# Design review: a minibinder for a trafficking protein particle complex subunit

The target is a trafficking protein particle complex subunit from Mesangiospermae.

Target sequence: MASTACFIIVSRNDIPIYEAEVGSAVKEEAAHQHQFILHAALDIVQDLAWTTSAMFLKAVDRFNDLVVSVYVTAGHTRLMLLHDSRNEDGIKSFFQEVHELYIKILLNPLYLPGSRITSSHFDTKVRALARKYL

Starting binder: DEEDEEELEELKELKKKAERLLRRIRREAARAEDPEDRRRLENLIRLVEVLATAIARAIRNPRARRRRYKFVIRFYRNIRDLFEEFRRNQ

Modelled complex:
């Protein structure tokens, strides 16, 4: 299980809509720094989008022993993870299952796309998936 | 336009501030005897390096500038405040 795992969802307009610190060695005071690192990687993701159609980007940036992994949806929402996980297949499975959860939120006609995700059910499921896969 | 030019000038000033902050943190890291203090200062150095890259991209790319302008200012302030807190606790 990854010691560090900071997960965010960023709208197509680069606005964060969900954040969770989900690693086994959670340091809450570091959460803002992790989010800054992830936000800075958005420019790299944009550059890579010109060179590949792949949704899963395994390693778009590195910070010390941490890797930035990204999953880009068809609607240009970015699922982003800063982590030290050794389980590459697990990271991809995590993104795929969180993407399915996100699609269910989008299918709710009361949810305005691009707004914050405030569902505690979603948060609970994301954290469970992180424990399962990361 | 006039807003874009003002933001660009502020980003250039922020770049200078980040470079000065980096030099200050590096001087403290070079003097640190406690291994935990060294690790914490080295982490701040890495954060300033990420910030400097983000500022440079915002200076170079006008579209990125509008999206990143507030973010890089907040990022700089966060690192500066962490470093000043470190110094006060010495």

All structures and binding effects described here are computed predictions, not measurements.

## 1. A54→N

Our model suggests that A54→N severely hinders recognition of the target. The binder's A54, on helix 2, makes no consistent contact with the target, yet with asparagine there the complex cannot be placed reliably. Lost contacts do not explain this, though a larger, polar side chain may fit poorly where a methyl group sat. The starting design remains the parent.

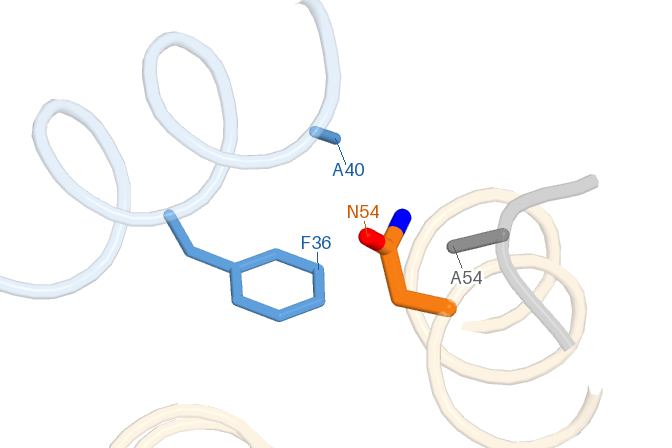
A54→N near target F36 and A40, with the old side chain in gray, the new one in orange and target residues in blue. These views use one predicted model apiece and draw its polar contacts as dashes; the description keeps to bonds found in a majority of the models.

## 2. F71→I

Predicted affinity after F71→I stands far below that of the parent. On binder helix 3, F71 lies against F36, H39 and A40 of a target helix, while the variant has no dependable binding mode. Isoleucine is still hydrophobic, but it is shorter and branches near the backbone, so it probably cannot cover the same surface as a flat ring. F71 stays.

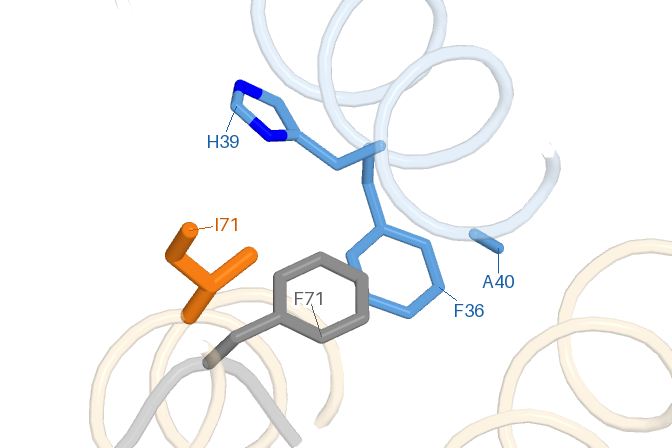
F71→I beside target F36, H39 and A40.

## 3. N78→F

The short version for N78→F: much better predicted binding. The binder's N78, on helix 3, touches only target F36, whereas phenylalanine also reaches H32 and Q33. A broad ring plausibly suits this stretch of helix, covering aromatic surface that a small amide leaves exposed.

Elsewhere, binder R57 gains a salt bridge with target D47, and binder R68 settles against target L42, so the benefit may extend beyond the ring itself. This variant becomes the parent.

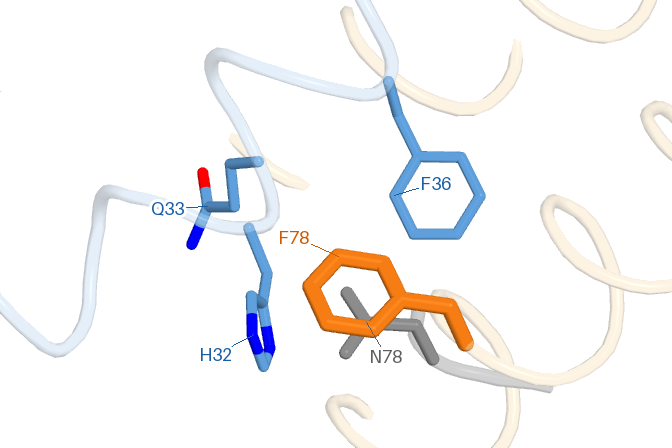
N78→F beside target H32, Q33 and F36.

## 4. R68→P

Our model suggests that R68→P greatly weakens recognition. In the parent, binder R68 forms salt bridges with target D14 and D43 and rests against L42 and D43. With proline, no trustworthy complex emerges. The edit removes the charge and reach of arginine and also puts a helix-breaking residue into helix 3, and either could account for the result. R68 stays.

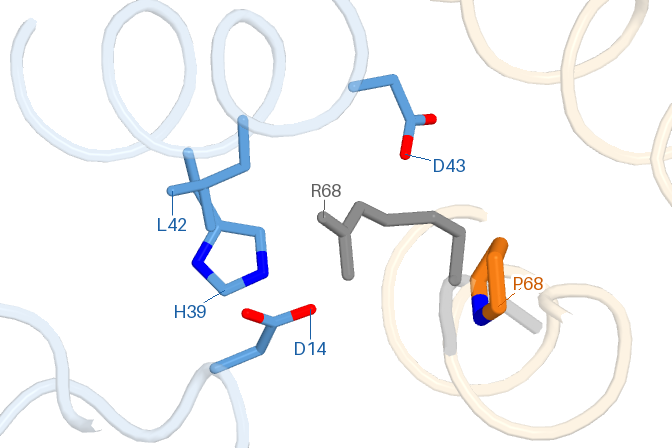
R68→P with target D14, H39, L42 and D43, the variant laid onto the parent's pose.

## 5. F75→M

Computed affinity after F75→M falls well below the parent's. The binder's F75, on helix 3, sits against target F36, and methionine keeps that contact, so a change of partners cannot explain the drop. A rigid aromatic ring may simply fit F36 better than a narrow, flexible chain does. The edit is dropped.

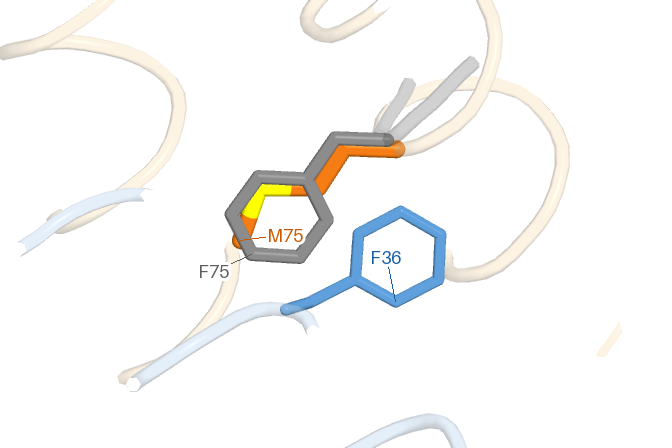
F75→M beside target F36.

## 6. R46→Y

The short version for R46→Y: binding is expected to be much worse. On binder helix 2, R46 leans against F63 on a target strand and hydrogen-bonds to the neighboring loop residue N64. The tyrosine variant's placement is too uncertain to assign contacts. Although a ring might seem a natural partner for F63, this site may need the flexibility or charge of arginine. The parent is unchanged.

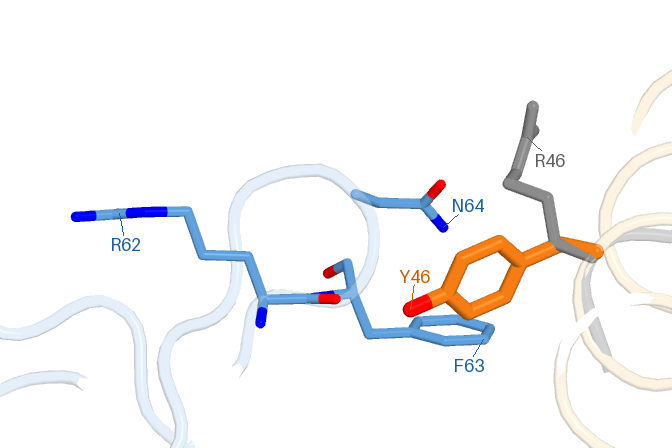
R46→Y with target R62, F63 and N64, the variant laid onto the parent's pose.

## 7. F75→A

Our model suggests that F75→A sharply impairs recognition. Alanine removes the binder ring that meets target F36, and the complex no longer has a well-defined arrangement. Since alanine is readily accommodated in helices, the missing side-chain surface is a likelier cause than a disturbed backbone. F75 stays.

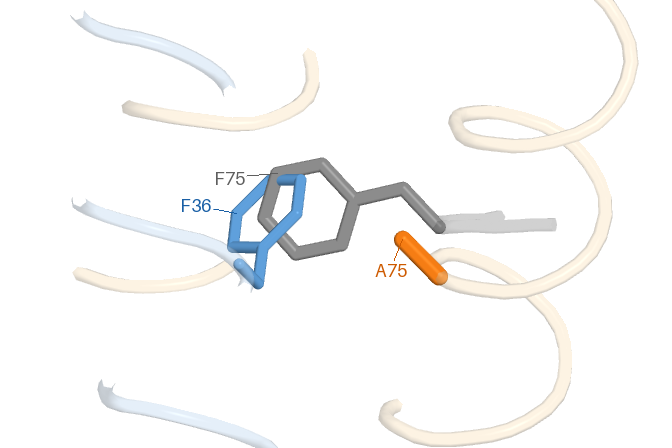
F75→A near target F36.

## 8. R46→Q

Modelled affinity after R46→Q stands below that of the parent. Glutamine at this binder position keeps the contact with target F63 but lacks the hydrogen bond to N64. It is also shorter and uncharged, so the missing bond need not be the cause. The penalty is smaller than with tyrosine, suggesting that a flexible polar chain is the closer substitute. R46 stays.

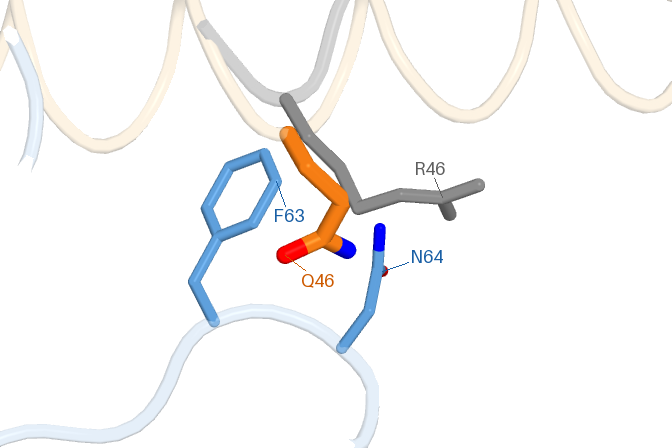
R46→Q beside target F63 and N64.

## 9. R46→F

The short version for R46→F: binding is predicted to be far weaker. The parent's R46 meets target F63 and N64, but the phenylalanine variant cannot be positioned with any certainty. Both aromatic replacements fare badly, so the tyrosine hydroxyl is unlikely to be the problem. A stiff, uncharged ring seems a poor replacement for arginine here, and the edit is dropped.

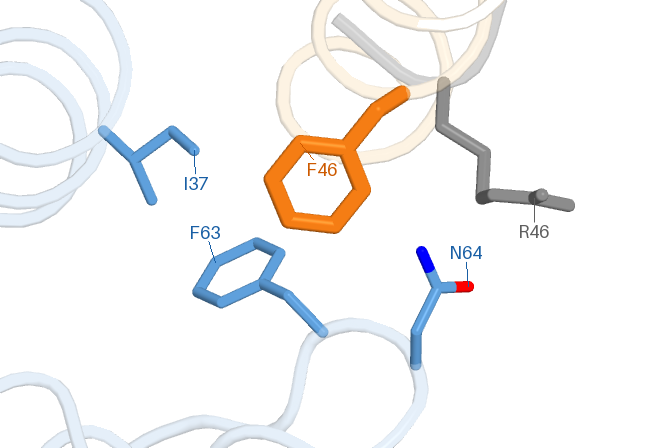
R46→F near target I37, F63 and N64.

## 10. F71→I

Our model suggests that F71→I, now made in the parent carrying F78, strongly hinders recognition. Binder F71 still covers target F36, H39 and A40, and replacing it again leaves the binding mode unresolved. The added ring farther along helix 3 apparently cannot compensate for losing this one. F71 is retained.

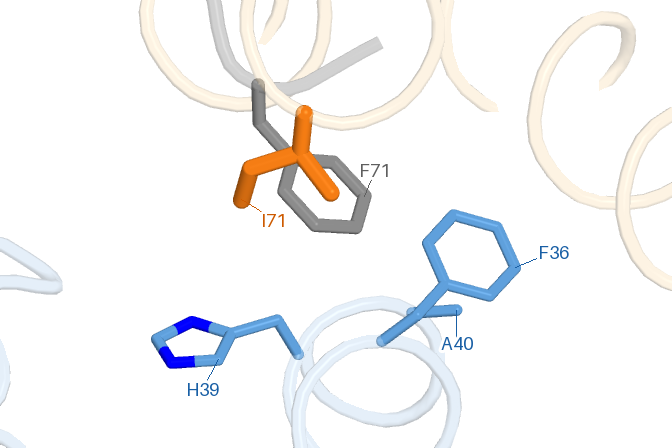
F71→I in the F78 background, beside target F36, H39 and A40.

## 11. R67→L

Expected affinity after R67→L is much lower than the parent's. The binder's R67, on helix 3, forms salt bridges with target D14 and D43, whereas leucine only grazes D14. The hydrogen bond from binder R46 to target N64 also disappears. Leucine offers these carboxylates neither a countercharge nor a hydrogen-bond donor, which probably explains much of the loss. R67 stays.

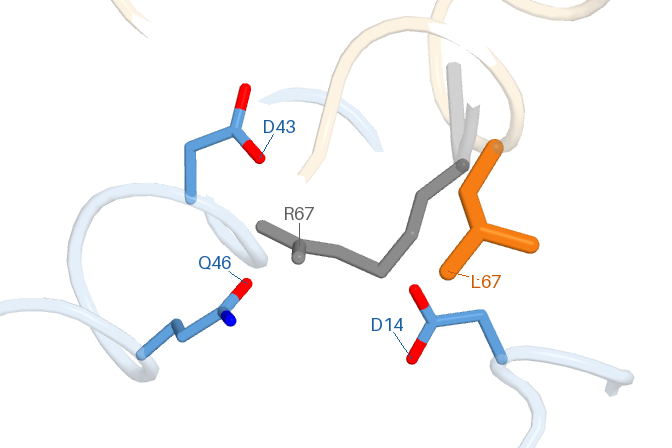
R67→L near target D14, D43 and Q46.

## 12. F78→L

The short version for F78→L: much poorer predicted binding. Leucine at this binder position touches the same target residues as phenylalanine, namely H32, Q33 and F36, so contacts alone do not explain the difference. Phenylalanine outperforms both leucine and the original asparagine, which points to the size and flatness of its ring as well as its hydrophobicity. F78 stays.

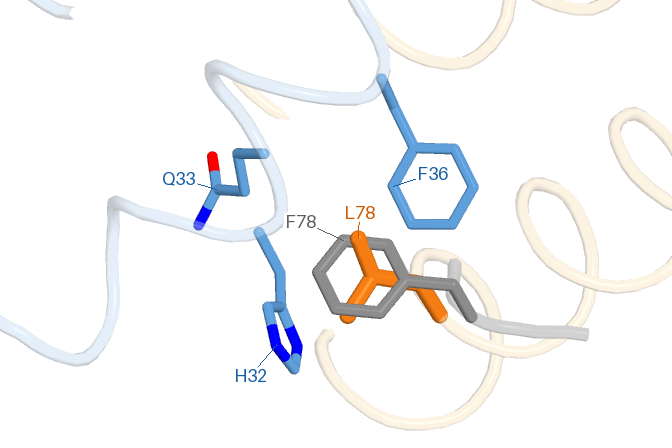
F78→L beside target H32, Q33 and F36.

## 13. R87→K

Our model suggests that R87→K has no appreciable effect on recognition. Near the end of binder helix 3, neither side chain engages the target consistently, and the positive charge is preserved. The hydrogen bond between binder R46 and target N64 is lost without evident cost, suggesting that it contributes little. The edit is not carried forward.

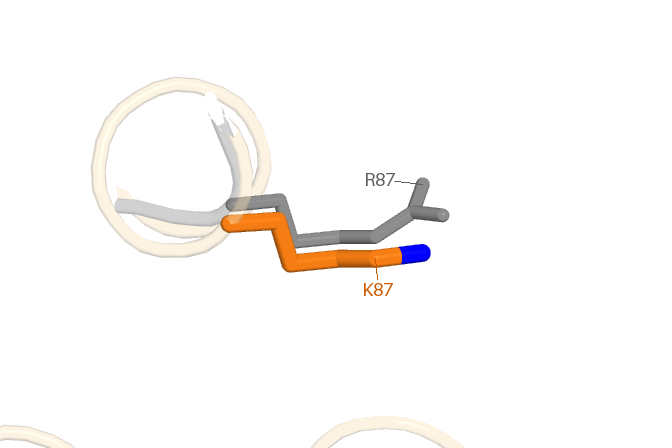
R87→K, with no target residue close enough to be drawn.

## 14. F75→I

Predicted affinity after F75→I lies far beneath the parent's. The binder's F75 rests against target F36, but the isoleucine variant yields no credible placement. Methionine, alanine and isoleucine all do much worse at this position, so nonpolar character alone appears insufficient. The simplest inference is that F36 favors an aromatic partner here. F75 stays.

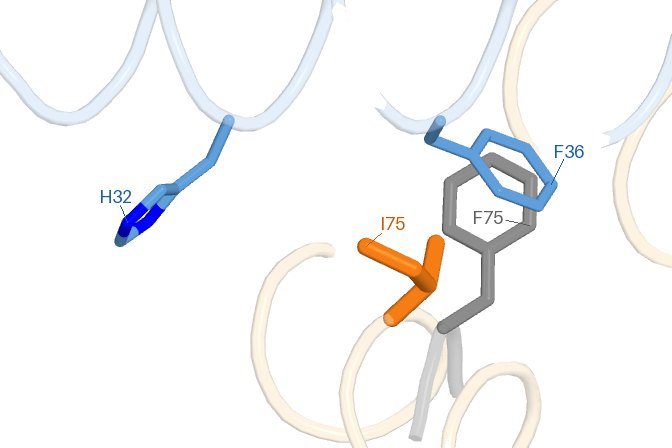
F75→I near target H32 and F36.

## 15. T53→R

The short version for T53→R: binding is expected to improve. The binder's T53, on helix 2, has no persistent target contact, while arginine reaches D61 on the target strand and forms a salt bridge. Its length and charge plausibly bring an otherwise unused acidic residue into the interface. The gain comes despite loss of the hydrogen bond from binder R46 to target N64, further evidence that this bond is dispensable. This variant becomes the parent.

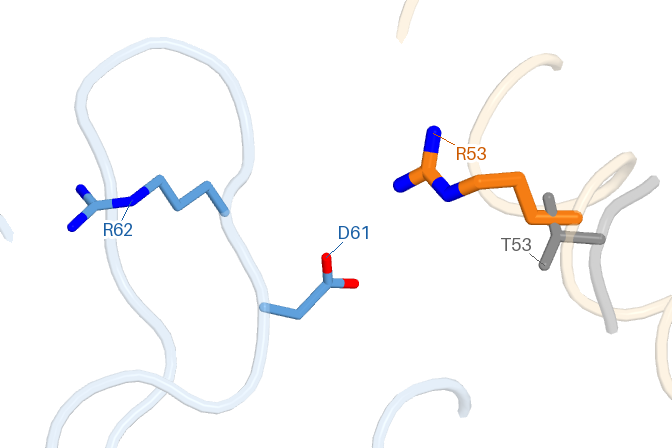
T53→R beside target D61 and R62.

## 16. A64→R

Our model suggests that A64→R leaves recognition about the same. The binder's A64, on helix 3, only brushes target D43, while arginine forms a salt bridge with target D14. Binder R57 also gains contact with target I44.

Meanwhile, binder R67 loses its salt bridge to target D43, and binder R68 loses both its bridge to D14 and its contact with L42. The new arginine seems to redistribute interactions around an acidic patch that is already served. The edit is not carried forward.

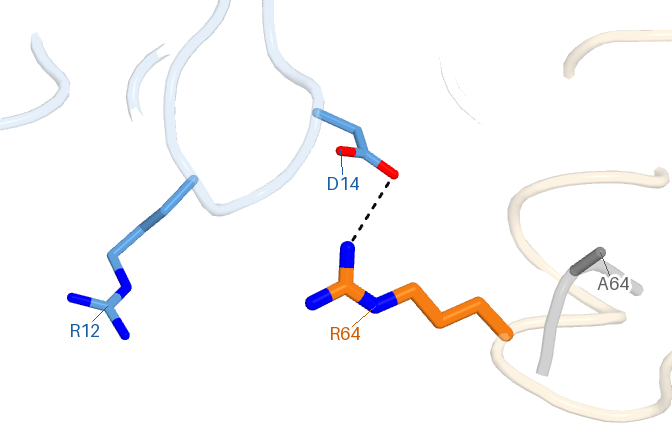
A64→R with target R12 and D14, the parent laid onto the variant's pose.

## The final design

The best design is the variant from trial 15, carrying N78→F + T53→R. It is predicted to bind far better than the starting design, and its interface is modelled with confidence.

Final binder: DEEDEEELEELKELKKKAERLLRRIRREAARAEDPEDRRRLENLIRLVEVLARAIARAIRNPRARRRRYKFVIRFYRFIRDLFEEFRRNQ

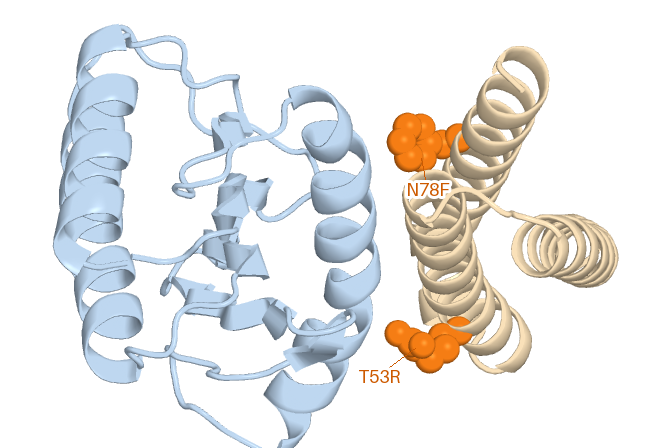
The final complex, with the target in pale blue, the binder in pale orange and the side chains that differ from the start as orange spheres.

## What this target wants

The predictions favor a row of aromatic rings along the target helix around F36. Binder F71, F75 and F78 all meet that residue, with F71 extending to H39 and A40, and F78 to H32 and Q33. Every aliphatic replacement tried carries a large predicted penalty, even when it keeps the same partners.

They also favor long, positive side chains facing the target's acids: binder R67 and R68 at the D14/D43 patch, and R53 at D61. Reaching a new acidic partner appears more useful than adding another arginine near D14.

At target F63, binder R46 is preferred over glutamine and especially over aromatic rings, although its hydrogen bond to N64 seems optional. Binder L47 and V50 add nonpolar contact with F63, L47 also meets target Q33 and I37, and binder N43 and L82 engage Q33. These supporting positions remain untested.

Finally, the predictions argue against leucine at binder position 67, proline at 68 and asparagine at 54, where alanine matters despite making no consistent contact with the target.